Side-chain replacements in a minibinder against Pasteurella multocida SSB

The target is the SSB domain of the single-stranded DNA-binding protein from Pasteurella multocida.

Target sequence: VNKVIIVGNLGNDPEIRTMPNGEAVANISVATSESWIDKNTNERREVTEWHRIVFYRRQAEVAGEYLRKGSKVYVEGRLKTRKWQDQNGQDRYTTEIQGDVLQMLD

Starting minibinder sequence: GRMRRLARIYLGELYEYMRKQDASPAAFAQYNRLRKYVDSPSLTMKRVDDELDDLASLMKDPDFDDLYYYVVYELEKAQ

Co-folded model of the target and the binder:
Amino acid sequence: VNKVIIVGNLGNDPEIRTMPNGEAVANISVATSESWIDKNTNERREVTEWHRIVFYRRQAEVAGEYLRKGSKVYVEGRLKTRKWQDQNGQDRYTTEIQGDVLQMLD
Amino acid sequence: GRMRRLARIYLGELYEYMRKQDASPAAFAQYNRLRKYVDSPSLTMKRVDDELDDLASLMKDPDFDDLYYYVVYELEKAQ
Repeated sequence: VNKVIIVGNLGNDPEIRTMPNGEAVANISVATSESWIDKNTNERREVTEWHRIVFYRRQAEVAGEYLRKGSKVYVEGRLKTRKWQDQNGQDRYTTEIQGDVLQMLD
Repeated sequence: GRMRRLARIYLGELYEYMRKQDASPAAFAQYNRLRKYVDSPSLTMKRVDDELDDLASLMKDPDFDDLYYYVVYELEKAQ
């Protein structure tokens, strides 16, 4: 099973573009945070994880039209790792969520 | 089935983009290998994804990369 479910807030406005075949694609970056009290120091700790998410077609259009930095969203999707080469020819890997469900929460 | 039919359609779109970009002979050779594989009885998404990755590496084109990942997404949903 390859399934991701997240609820979080956009860190930036969506990046929207049109692919050469005329279909829309949108990239969003969503933050999820967890906090707890560190039992050794009795201090509040917080960890933020950033998720790169892509939407296609109608959902990309919705994302670009309605989402902004700070928007709260519910997302379902699947993980996909992209391989690419940087300008020095080194292989780089980026893991993103290919979004299946987008629901605005605010 | 539906995945094979969609693969033929999407590969056609990739071909037209490759023509417009004057893609290299090596890229077209890779395209042809993938196109023949799509008609084979042993069609799997794993191999389609791998063959598309090889093609994208030859294209070195961010717009092609967008199409590649879109095509993979659509074909996986069609399985």

All structures and binding effects described here are computed predictions, and none has been measured by experiment.

The first design makes two replacements, Y69K and K77Y, in helix 4 of the starting binder, and predicted affinity moves downward. Binder Y69 lies against target K80 and R82, whereas lysine keeps only R82 and brings a positive charge to an already basic patch. The new Y77 hydrogen-bonds to target D100, but binder Y73 loses its bonds to D100 and the G99 backbone. Either replacement could be responsible, and new salt bridges elsewhere to target R82 do not compensate. The starting sequence remains the template, the best design so far, on which each new design is built and against which it is judged.

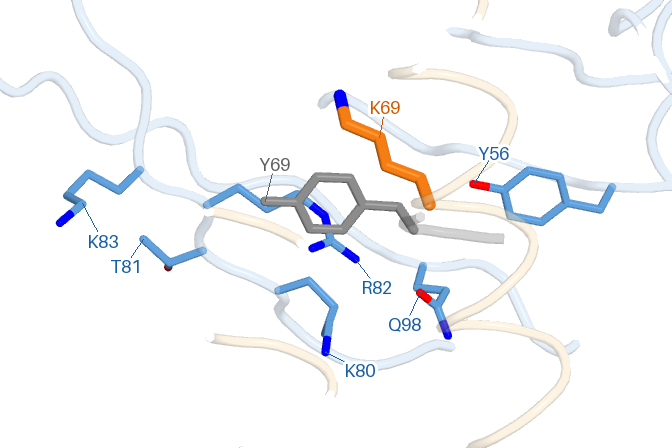
Y69K is shown near target K80 and R82, with the old side chain in gray, the new one in orange and target residues in blue. Dashes in these pictures mark polar contacts in a single prediction; the text goes by what most predictions agree on, which may be fewer bonds.

For Y17W, in helix 1, the model estimates essentially no change in binding. Both rings rest on P20 in a target loop, which suggests that tyrosine already covers what this small residue offers. The template keeps Y17.

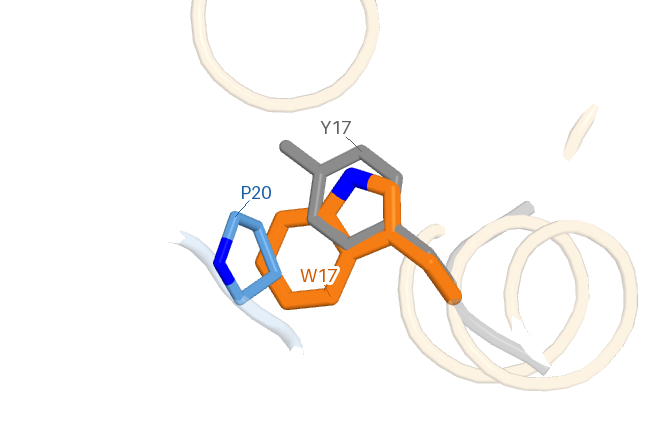
Y17W is shown beside target P20.

With Y69S and Y70F together, interaction with the target is expected to be about the same. Serine trades the ring's contact with target K80 and R82 for a hydrogen bond to R82. Phenylalanine retains the target neighbours of Y70, namely M19, E23, Y56 and R57. Target R57 loses its salt bridge to binder E74 but gains a hydrogen bond from binder Y10. These exchanges appear to balance, and the pair is not adopted.

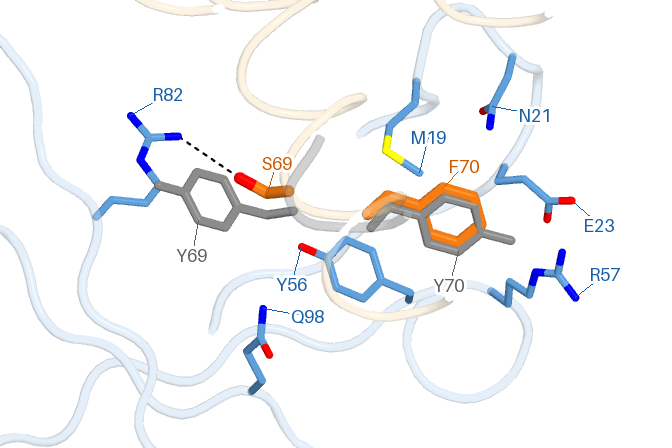
Y69S and Y70F are shown with target M19, E23, Y56, R57 and R82.

Under Y70E and E74W, the computed affinity falls steeply. In the template, Y70 sits among target M19, E23, Y56 and R57, and E74 pairs with R57. The variant cannot be placed reliably on the target, so its contacts are unknown. A plausible cause is the exchange of an aromatic ring for a carboxylate beside nonpolar M19 and acidic E23, although this design does not separate the two replacements. The template stands.

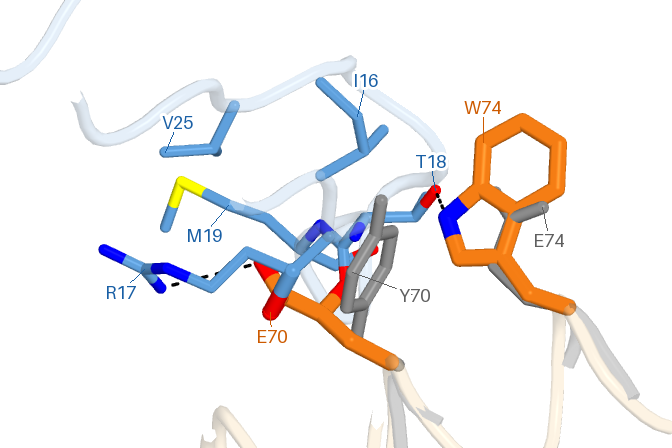
Y70E and E74W are shown with target R17, M19 and V25, the old binder overlaid on the new pose.

The next design combines L67F, Y69D and Y70F, which the model estimates to diminish binding. F67 meets target P20 and N21, as leucine does. D69 forms a salt bridge to target R82 but gives up K80, and F70 no longer reaches target E23. Binder D63 also leaves target P20, and binder E76 loses its bridge to target R78. One new ion pair seems insufficient to offset these scattered losses, and the combination is dropped.

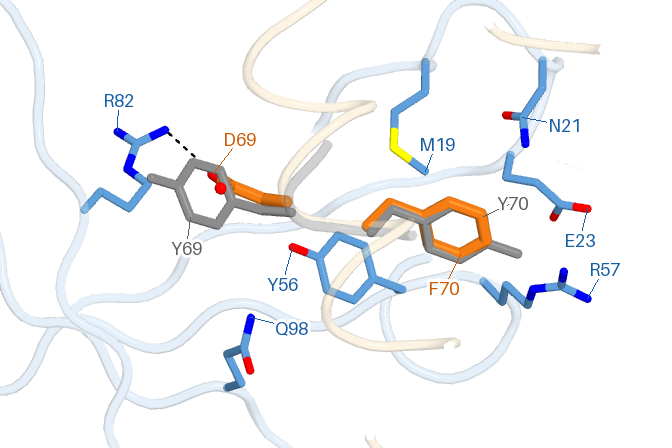
Y69D and Y70F are shown with target M19, Y56, R57 and R82.

With K60T in a binder loop and Y73H in helix 4, interaction is predicted to be disfavoured. Residue 60 only grazes target Q85 in either form. Y73, by contrast, lies against target Y56 and Q98 and hydrogen-bonds to D100 and the backbone of G99. Histidine keeps Y56 and D100 but loses Q98 and G99, so its shorter reach across the target strands is the likelier cause. Neither replacement is kept.

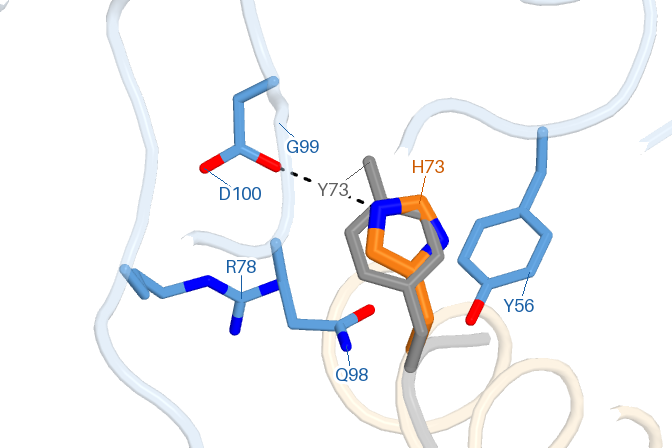
Y73H is shown with target Y56, Q98, G99 and D100.

Under L34V and Y70F, modelled affinity moves slightly upward. Residue 34, in helix 2, has no lasting contact with the target before or after. F70 preserves the contacts of the tyrosine, and binder Y10 gains a hydrogen bond to target R57, as in both earlier designs containing Y70F. Removing the hydroxyl may make room for that bond, though an indirect effect of V34 cannot be excluded. This design becomes the template.

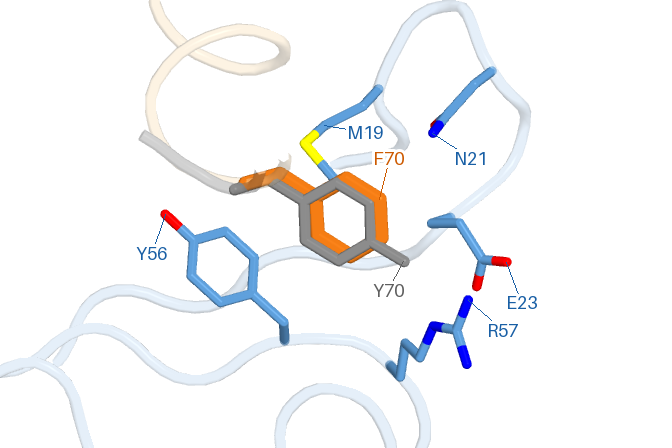
Y70F is shown among target M19, E23, Y56 and R57.

For E13Q in helix 1 and E76D in helix 4, the model estimates that binding stays much the same. Glutamine keeps the hydrogen bond that glutamate makes to target N21. E76, which in this template pairs with target K80, becomes a shorter acid that only brushes target R78. Either that salt bridge is worth little or Q13 offsets its loss. The template is unchanged.

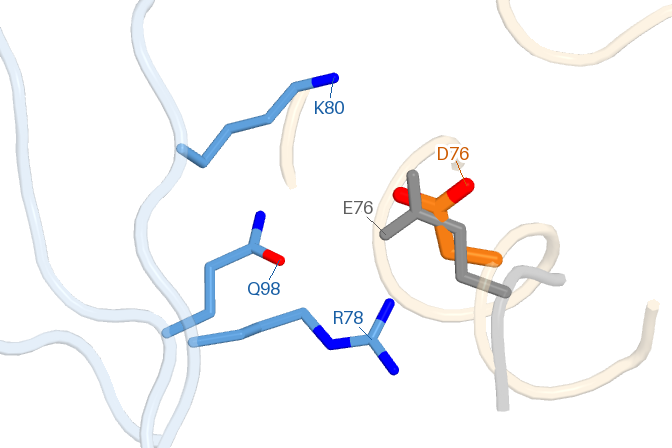
E76D is shown with target R78, K80 and Q98.

When Y69S accompanies E76D, the predicted interaction is largely unaffected. Here aspartate does retain the bridge to target K80. Residue 69 exchanges its ring contact with target R82 for a backbone hydrogen bond to target Y56, while binder D53 engages target R82 and K83. Against these gains, binder Y10, E13 and L67 lose contacts with target R57, N21 and P20, respectively. The interface seems to rearrange without net benefit, and neither replacement is carried forward.

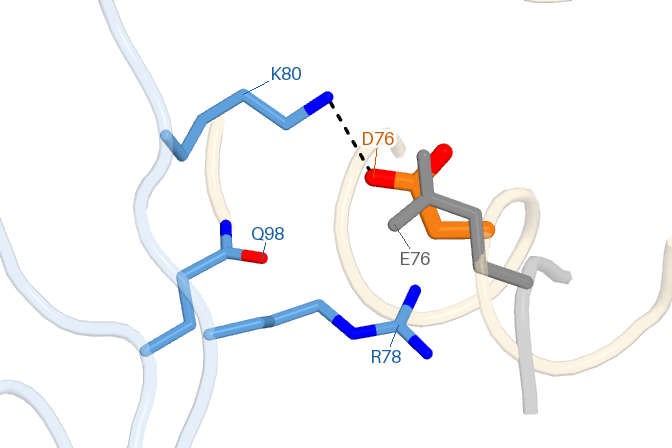
E76D is shown near target R78, K80 and Q98.

Under E13Q and D63A, predicted affinity moves upward. Both positions face the same target loop. Q13 keeps the hydrogen bond to N21 and now also nestles against that residue, while A63, in helix 4, touches P20 as aspartate does. A carboxylate is costly to strip of water, and neither proline nor asparagine offers a charge in return, so neutral side chains may suit this loop. The share due to each replacement is unresolved, and both enter the template.

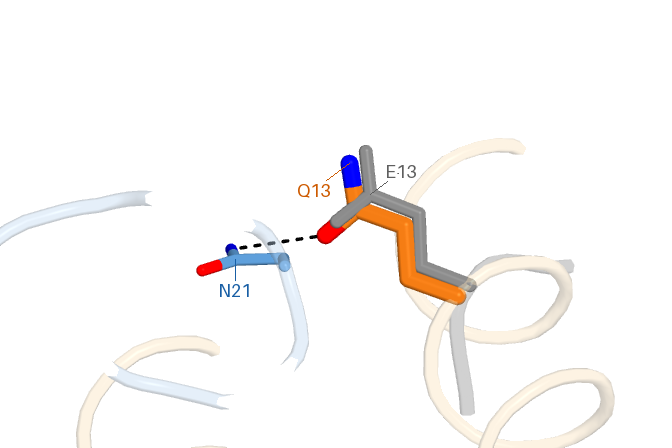
E13Q is shown beside target N21.

With A63K alone, the model estimates no appreciable change in binding. Lysine still meets target P20, presumably through its methylene groups. Binder Y69 gains a hydrogen bond to target R82, while binder Y10 loses its bond to target R57 and Q13 fits less closely against target N21. Position 63 appears to tolerate a long side chain without profiting from it, and alanine stays.

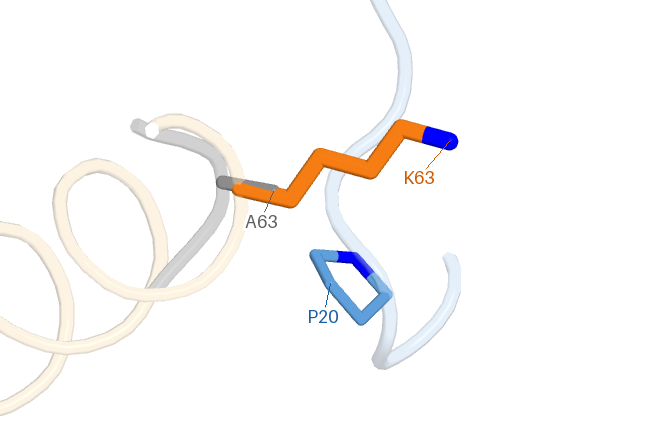
A63K is shown beside target P20.

In the design carrying A63Y, E74Y and K77Q, interaction is expected to be strongly disfavoured. The binder shifts on the target. Residue 63 leaves target P20 for marginal contact with R17 and R82, residue 74 goes from skimming target R57 to hydrogen-bonding with E23, and residue 77 loses its faint contact with target R78 and D100. Binder Q13 also surrenders target N21 to binder Y10. A bulky ring may not fit beside P20, but the shift cannot be assigned to one replacement. The template is retained.

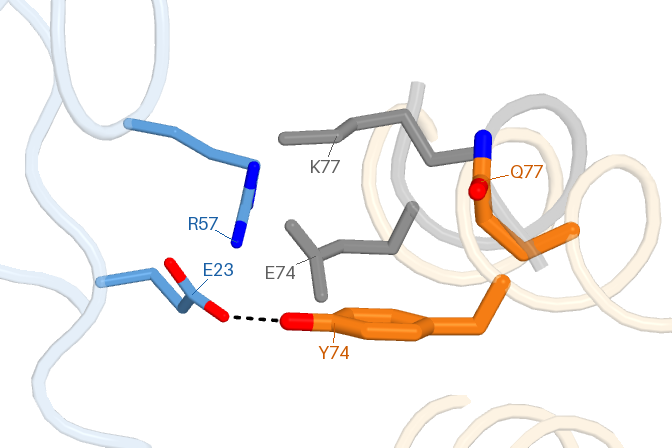
E74Y and K77Q are shown with target E23 and R57, the old binder overlaid on the new pose.

Under D66Y and E76Y, both in helix 4, modelled affinity drops sharply. In the template, D66 pairs with target R17 and lies against M19, while E76 pairs with target K80. Tyrosine can form neither salt bridge, and the model finds no dependable arrangement for the complex. Since an earlier design loses the bridge at 76 with little effect, suspicion falls on the loss of D66, although added bulk at either site could contribute. Both acids stay.

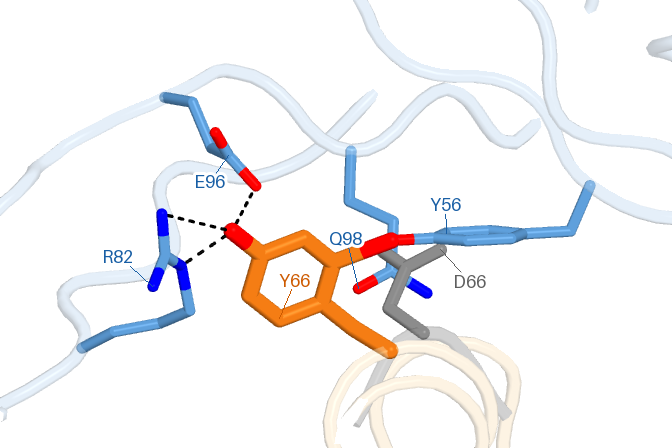
D66Y is shown with target Y56, R82, E96 and Q98, the old binder overlaid on the new pose.

For E16A, D53N and S57N, the model estimates a slight boost in binding. None of these positions holds the target consistently in the template, and residue 16, in helix 1, still does not. In helix 3, however, both asparagines hydrogen-bond to target R82. N53 also lies along R82 and bonds to the backbone of target K83, and N57 rests against target W84. Binder D65 gains a salt bridge to R82 and binder Y68 engages target K80 and R82, while E76 loses its bridge to K80. Amides can both donate and accept hydrogen bonds, which may suit this strand. All three replacements pass into the template as a group.

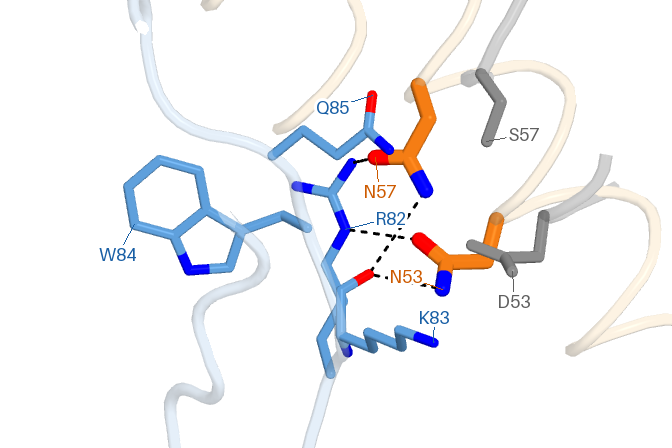
D53N and S57N are shown with target R82, K83 and W84.

With E74W alone, interaction is predicted to be slightly favoured. The glutamate's salt bridge to target R57 gives way to an indole lying against both Y56 and R57. A broad ring next to a tyrosine and an arginine offers aromatic and possibly cation–π contact, which seems to outweigh losing both the bridge and the bond from binder Y10 to R57. The replacement is kept, and the result points to Y70E as the likely liability in the earlier design that paired the two.

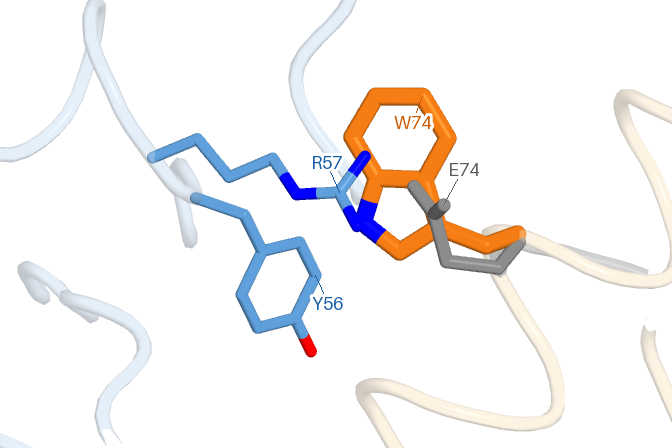
E74W is shown with target Y56 and R57.

This design is the best of the series and is predicted to bind far better than the start, with a confidently modelled interface. It carries E13Q, E16A, L34V, D53N, S57N, D63A, Y70F and E74W.

Final sequence: GRMRRLARIYLGQLYAYMRKQDASPAAFAQYNRVRKYVDSPSLTMKRVDDELNDLANLMKDPAFDDLYYFVVYWLEKAQ

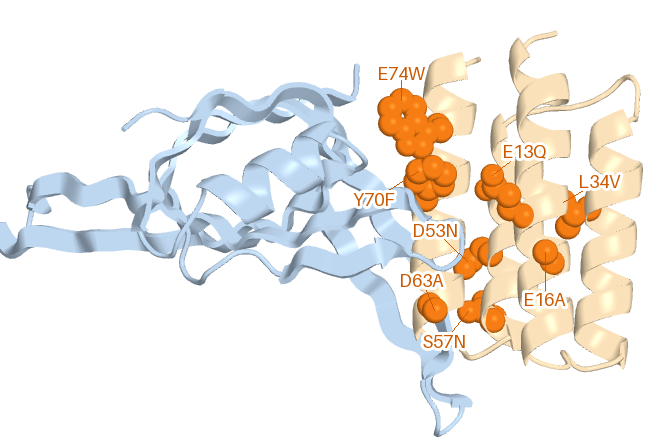
The whole final complex is shown with the target in pale blue, the binder in pale orange and side chains that differ from the start as orange spheres.

The predictions favour an interface carried by aromatic residues on binder helix 4: phenylalanine at 70 against target M19, Y56 and R57, tyrosine at 73 reaching target Q98, G99 and D100, and tryptophan at 74 beside Y56 and R57. Around them, binder acids at 49, 65, 66 and 76 meet target K80, R82, R17 and R78, respectively. The target loop at P20 and N21 is best served by glutamine at 13 together with alanine at 63, and the strand from R82 to W84 by asparagines at 53 and 57.

The model tolerates tryptophan at binder position 17, lysine at 63, serine at 69 and aspartate at 76. It disfavours designs with an acid at 70, a charge of either sign at 69, histidine at 73, or tyrosines at 63 and 74 or at 66 and 76, though each of these cautions comes from replacements made in combination.